The binder, a nanobody, covers a patch of β-strands on Ferroglobus ribonuclease P protein component 2, along with neighbouring loops, a helix and the C-terminal tail. The strands expose aliphatic side chains beside charged ones, and the helix is rich in basic residues.

Target: MRSYERLTSSFKGKKRYIALEFIGDREISREEIYEKLKEQLLELYGEFGYADFRIIQFRDNKGIISVKLRDLEKTKNAITLISDVNGTKVVPVILGVSGTIRSCRRKYLGGD

Starting nanobody: EVQLVESGGGLVQAGGSLRLSCAASGFDTDLYSAYWYRQAPGKEREWVAAIVPNGVTKYADSVKGRFTISRDNSKNTVYLQMNSLKPEDTAVYYCNVRGWSSSGGSENYWGQGTQVTVSS

Modelled complex:
Amino acid sequence: MRSYERLTSSFKGKKRYIALEFIGDREISREEIYEKLKEQLLELYGEFGYADFRIIQFRDNKGIISVKLRDLEKTKNAITLISDVNGTKVVPVILGVSGTIRSCRRKYLGGD
Amino acid sequence: EVQLVESGGGLVQAGGSLRLSCAASGFDTDLYSAYWYRQAPGKEREWVAAIVPNGVTKYADSVKGRFTISRDNSKNTVYLQMNSLKPEDTAVYYCNVRGWSSSGGSENYWGQGTQVTVSS
Repeated sequence: MRSYERLTSSFKGKKRYIALEFIGDREISREEIYEKLKEQLLELYGEFGYADFRIIQFRDNKGIISVKLRDLEKTKNAITLISDVNGTKVVPVILGVSGTIRSCRRKYLGGD
Repeated sequence: EVQLVESGGGLVQAGGSLRLSCAASGFDTDLYSAYWYRQAPGKEREWVAAIVPNGVTKYADSVKGRFTISRDNSKNTVYLQMNSLKPEDTAVYYCNVRGWSSSGGSENYWGQGTQVTVSS
């Protein structure tokens, strides 16, 4: 039977939304965070460092990252180890995780 | 209108303590991250401490173990307790509050600063 059929169906799987900020002395761009997170995942996990993530919003060093549930923990781990972005020291903070963008904004970022 | 007003600065001898306050009006600080920055003469402004909405606090390495940020939501005020002060802590200290607005934009408020001078 059809384990690969179940597998492909389950791989359309659930998403999670990570609210985060990077505390530092300058504004960090969305593009810088995207590239740094990709780099950090590869440094931490090697060839297993692929994660299906997207930056939903990022401004004023705060943002929301969408990630597949299966990749949530390694993505969180990689975020917490980011200490420098293009020569600027940063301190990462995960504000929370939710199942929807609206809940993520409301609970952790001040928006409604 | 929205304001942040810092107070509590002054002259103190090395090893002493000061408590800075940042009183907010026109908005509620508990929905946003709050920060302390400082700027010494001839230097760039640098981050010192932060408190985020979920209560997590973070500190620059140069102040860890000596400074404590806190927030009193009933007074809409953010504090910085500074202990074991050193001459290198001499600076103008700025309160900053940042977050996203309910309308989808960003909020970013700064106070005017309070001078802290630590004599040797």

Numbering is sequential along each chain, with no antibody scheme. All structures and binding effects here are computed and would need confirming by experiment. Each variant is compared with the parent, meaning the best design so far.

## Variant 1: Y35P + S102F

In CDR1, Y35 hydrogen-bonds to target E21 and K62 and rests against I23, while S102 in CDR3 only grazes the target's tail. The pair is predicted to weaken binding greatly. No reliable binding mode emerges. Proline removes the phenol and can disrupt a strand, making it the likelier cause, though neither substitution is tested alone.

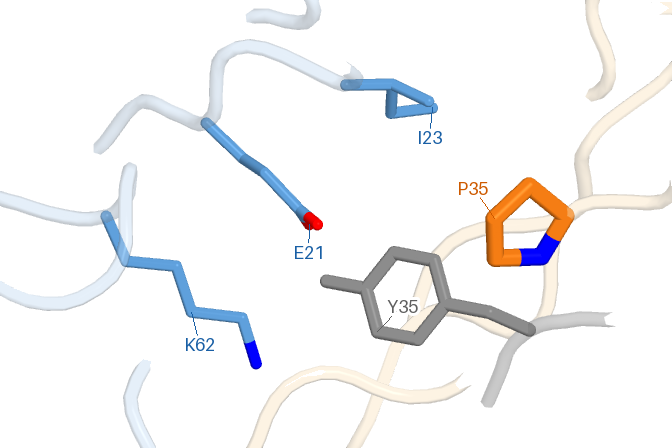
Y35P beside target E21, I23 and K62, with the old side chain gray, the new one orange and target residues blue. Here and below, any dashes link polar atoms that lie close in one sampled model; the description keeps to bonds found in a majority of the models.

## Variant 2: S33F + G105Y

S33 in CDR1 hydrogen-bonds to target E21 and K62, and the backbone of G105 in CDR3 bonds to target R59. Predicted binding is reduced. The nanobody docks differently, with F33 on target L42, G49 and Y50, and Y105 bonding to target R54. A phenyl ring probably cannot replace a small hydroxyl between charged groups.

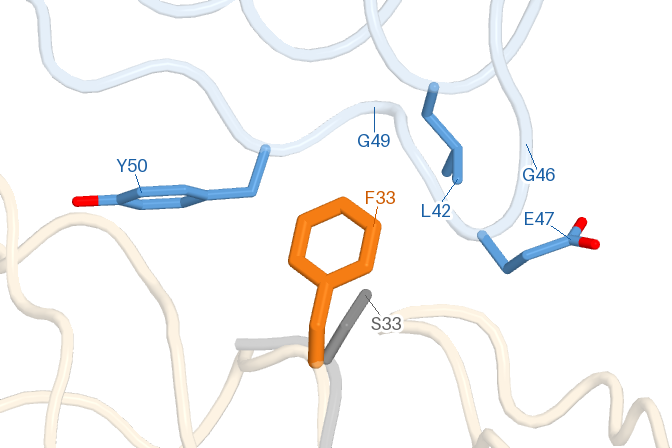
S33F near target L42, G49 and Y50, with the parent overlaid on the variant's pose.

## Variant 3: V52R + K58I

These CDR2 residues cover the target's hydrophobic patch, V52 touching V93 and L95, and K58 touching I23, V91 and V93. The modelled interface deteriorates sharply, leaving no dependable pose. One plausible reason is the cost of burying a long, charged arginine against aliphatic side chains.

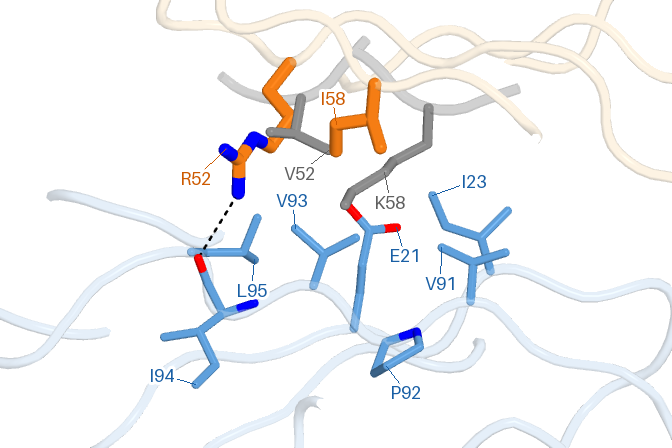
V52R + K58I with target I23, V91, V93 and L95.

## Variant 4: G104P + G105D

Both CDR3 glycines hydrogen-bond to target R59 through their backbones. Replacing them is predicted to diminish binding. P104 only brushes R59, and D105 finds no lasting partner. The backbones of binder S101 and S103 bond to R59 instead, suggesting that the loop rearranges once it loses glycine's flexibility.

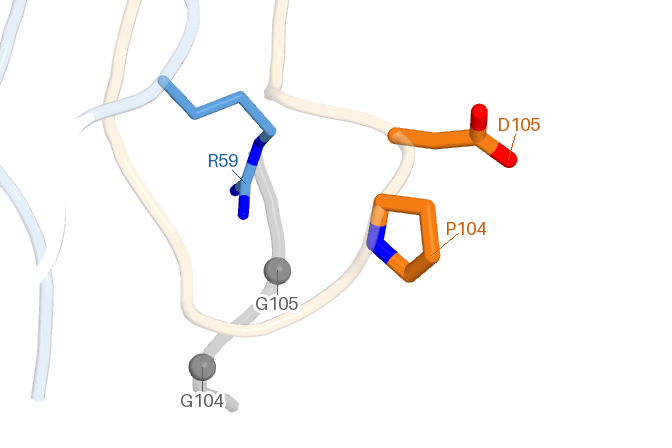
G104P + G105D near target R59, with the parent overlaid on the variant's pose.

## Variant 5: S33R + G105V

Arginine replaces the serine bonded to target E21 and K62, and valine the glycine bonded to target R59. This is predicted to be very harmful, and the nanobody cannot be placed with confidence. Arginine could in principle pair with E21, but may be too long here and repelled by K62. Valine may also strain CDR3.

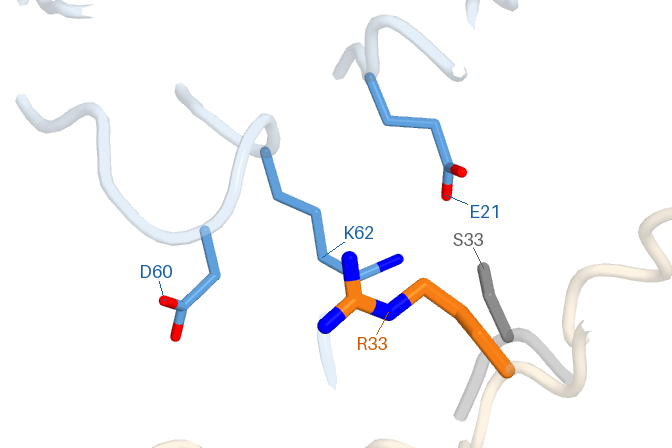
S33R overlaid on the parent's pose, near target E21, D60 and K62.

## Variant 6: Y35F + V52I

Y35 loses the hydroxyl that bonds to target E21 and K62, while V52, against target V93 and L95, grows by one carbon. Predicted binding is greatly reduced. Conservative as both substitutions look, no convincing complex forms. The hydroxyl may be essential, space at position 52 may be tight, or both.

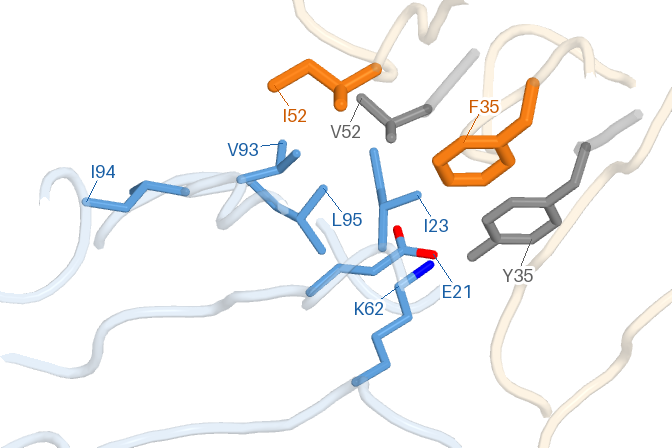
Y35F + V52I with target E21, K62, V93 and L95.

## Variant 7: L31R + Y32R

In CDR1, L31 lightly touches target L109 and G110, and Y32 just reaches G110. Predicted binding is improved, and this variant becomes the parent.

R31 hydrogen-bonds to the backbone of target R106 and G111, pairs backbone to backbone with G110, and forms a salt bridge with D112. R32 lies against target G110. Arginine's reach and hydrogen-bond donors probably suit the exposed carbonyls and acidic end of the tail. The bonds from binder Y35 to target K62 and from binder G105 to target R59 disappear, so neither seems indispensable.

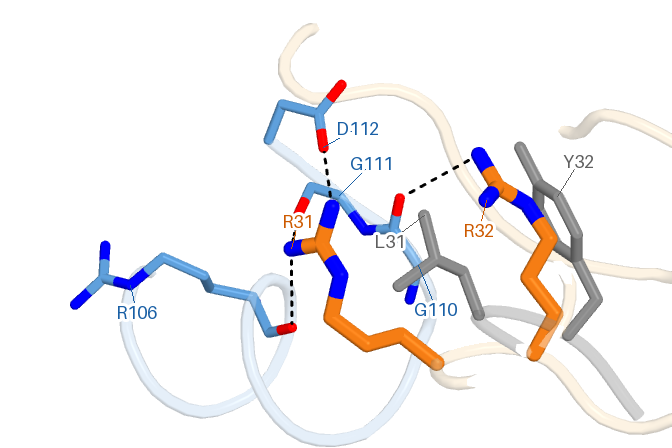
L31R + Y32R with target R106, G110, G111 and D112.

## Variant 8: K58G + W100I

K58 lies across target I23, V91 and V93. W100 in CDR3 contacts target Q57, R59, K62, G63, I64, R105 and L109, with backbone bonds to L109 and G111. The pair is predicted to strengthen binding and is carried forward.

I100 keeps those backbone bonds and still packs against target Q57, K62, R105 and L109. G58 makes almost no contact, while framework W47 shifts from target V91 toward G24 and D25. Smaller side chains may let the nanobody settle more comfortably, but the contacts alone do not explain the gain.

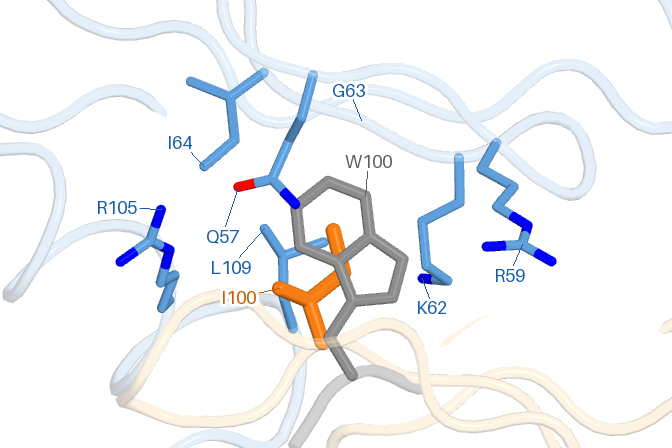
W100I among target Q57, R59, K62, R105 and L109.

## Variant 9: T29I + S102I

T29 in CDR1 has no persistent target contact. S102 now bonds through its backbone to target R105, and also touches D112 and bonds to its backbone. The modelled interface improves, giving a new parent.

I102 retains the R105 bond and nestles against target R102, R106, G111 and D112, while binder A50 gains contact with target I23. Isoleucine plausibly suits the aliphatic stems of the helix's arginines. I29 still makes no stable contact, although an indirect contribution cannot be excluded.

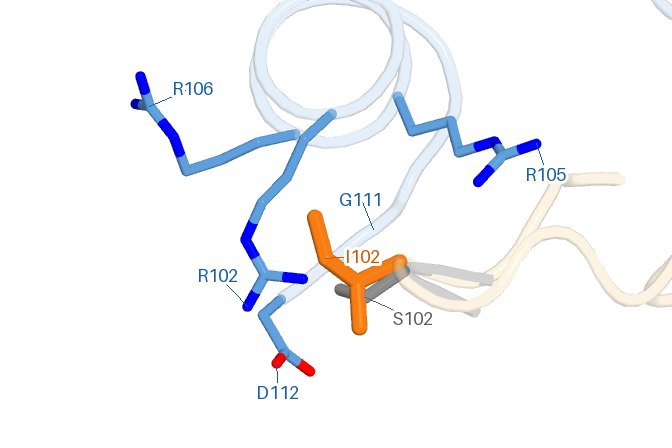
S102I with target R102, R105, R106, G111 and D112.

## Variant 10: V52L + N108H

V52 now sits against target E21, I23, V93 and L95, and N108 in CDR3 hydrogen-bonds to target D60. These substitutions are predicted to weaken binding. Both new residues keep the same partners, and H108 adds packing against D60, but binder A50 loses target I23. Leucine may prop CDR2 away from the strands, though such similar contacts leave the cause uncertain.

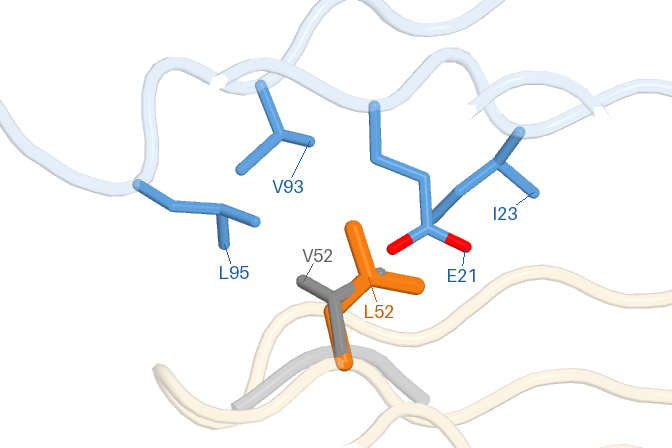
V52L with target E21, I23, V93 and L95.

## Variant 11: P53Y + G104D

P53 in CDR2 leans on target L95, and the G104 backbone now bonds to target Q57. Predicted binding is severely reduced, with no trustworthy pose to inspect. Proline and glycine both shape loops, so either loss could distort the binding surface, and tyrosine may also be too bulky.

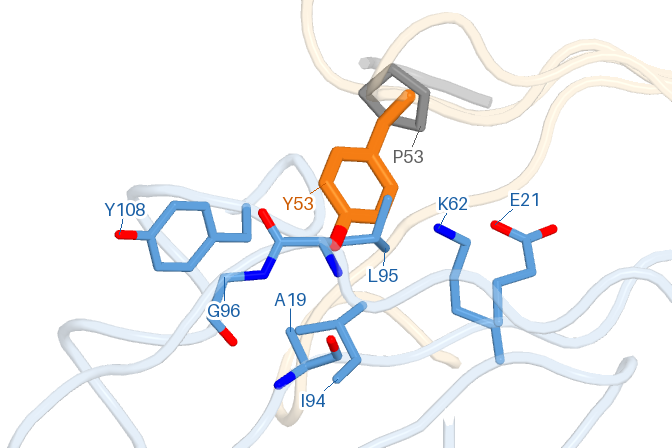
P53Y overlaid on the parent's pose, near target E21, L95 and Y108.

## Variant 12: S101G + S106I

These CDR3 serines are peripheral, S101 skimming target R105 and G111, and S106 skimming target R59. Predicted binding is essentially unchanged, and the parent stays. G101 remains marginal, while I106 packs against R59. That contact may be too exposed to matter, or may be offset by the added glycine's flexibility.

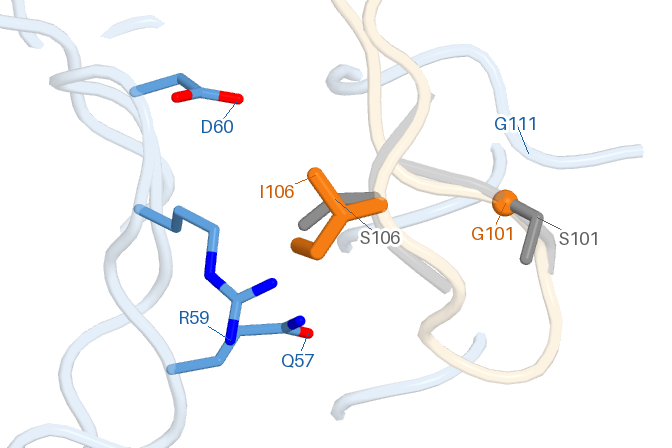
S101G + S106I with target Q57, R59, D60 and G111.

## Variant 13: R31G + G104S

R31 bonds to the target backbone at R106, G110 and G111 and lies along K107, while G104 bonds to target Q57. The combination is predicted to diminish binding drastically. No well-defined complex results. Glycine cannot supply arginine's side-chain bonds, which probably releases the tail, and serine may also disturb the CDR3 turn.

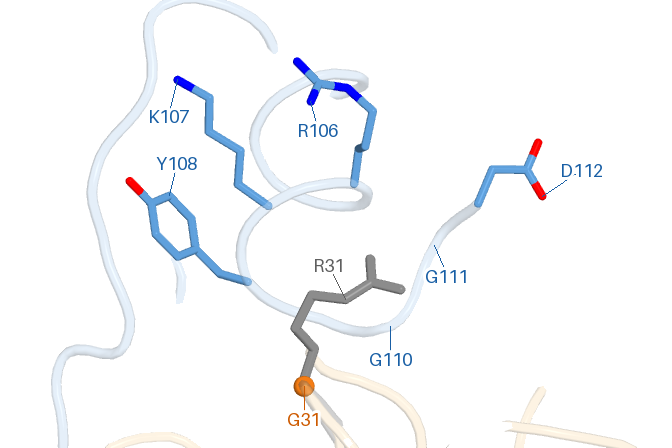
R31G overlaid on the parent's pose, near target R106, K107, G110 and G111.

## Variant 14: S33R + Y35M

S33 and Y35 both hydrogen-bond to target E21, and S33 also reaches target K62. The modelled interface deteriorates badly, and the docking becomes uncertain. Both hydroxyls are gone, which, alongside the earlier variants at these positions, suggests that this polar cluster anchors the nanobody.

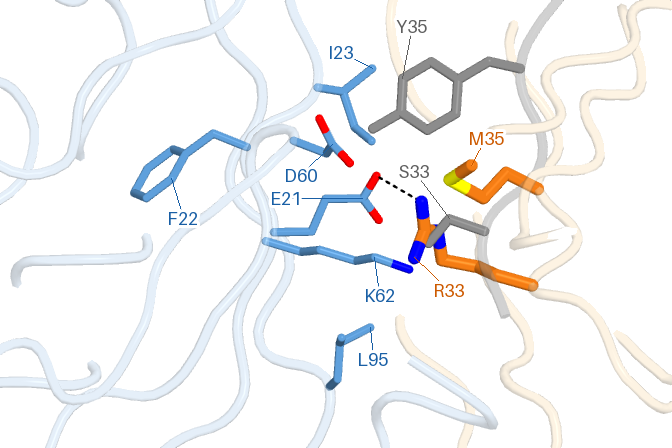
S33R + Y35M with target E21, I23, D60 and K62.

## Variant 15: S101T + G104R

S101 has only glancing contact with target R105 and G111, whereas G104 makes its backbone bond to target Q57. The pair is predicted to be highly harmful and yields no credible pose. Every variant replacing G104 has fared worse, whatever the new residue's charge, so the turn may need backbone angles that favor glycine. Each also carries a second substitution, however.

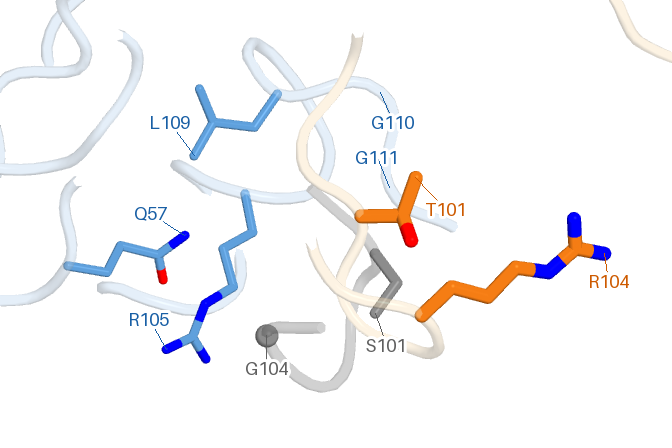
S101T + G104R with target Q57, R105 and G111.

## Variant 16: V52H + V56M

In CDR2, V52 contacts target E21, I23, V93 and L95, and V56 touches target V93. This variant is predicted to weaken binding greatly. The nanobody adopts another pose, with H52 bonding to the backbone of target I82 and M56 lying on target K89, V90 and V91. The larger residues probably fit poorly where the valines sat.

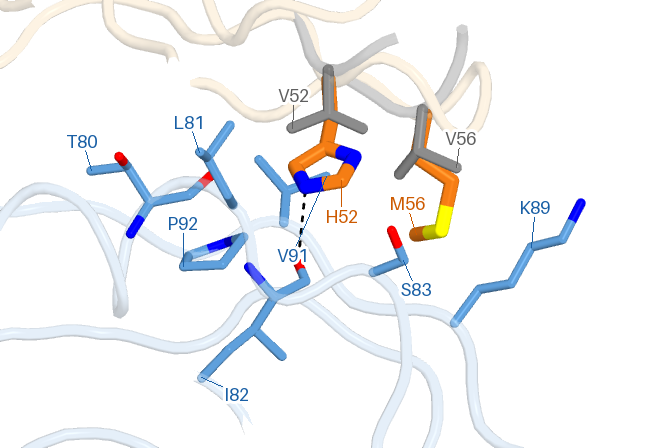
V52H + V56M near target I82, S83, K89 and V91, with the parent overlaid on the variant's pose.

## What the predictions favor

The best design overall is variant 9, which carries T29I + L31R + Y32R + K58G + W100I + S102I. Its interface is modelled confidently, and its predicted binding is greatly improved over the start.

Final nanobody: EVQLVESGGGLVQAGGSLRLSCAASGFDIDRRSAYWYRQAPGKEREWVAAIVPNGVTGYADSVKGRFTISRDNSKNTVYLQMNSLKPEDTAVYYCNVRGISISGGSENYWGQGTQVTVSS

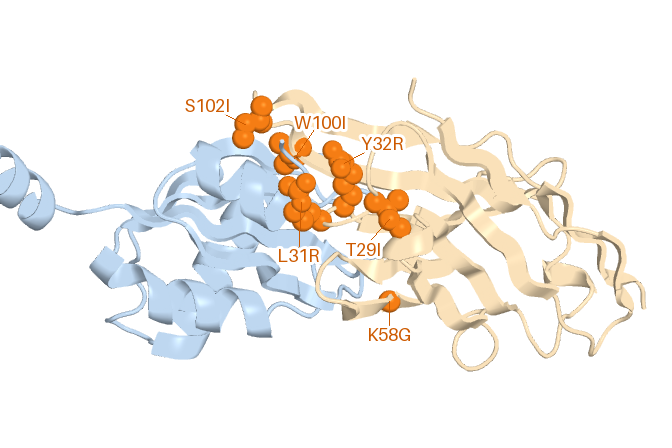
The final complex, with the target pale blue, the binder pale orange and side chains that differ from the start as orange spheres.

Because the substitutions come in pairs, preferences at single positions are inferences. On the target's strands, the predictions favor hydroxyls at binder S33 and Y35 facing target E21, with S33 also reaching K62. The hydrophobic patch of target I23, V93 and L95 suits the compact binder residues A50, V52, P53 and V56, flanked by W47.

At the helix and tail, they favor arginines at binder positions 31 and 32 to engage the target backbone, and isoleucines at 100 and 102 that combine aliphatic packing with backbone hydrogen bonds. G104 appears to preserve the CDR3 turn by target Q57, while binder R98 and N108 hold target D60. Position 58 needs no large side chain.

The predictions argue against losing the hydroxyls at 33 and 35, enlarging 33, 52 or 53, removing R31, or replacing the glycines at 104 and 105.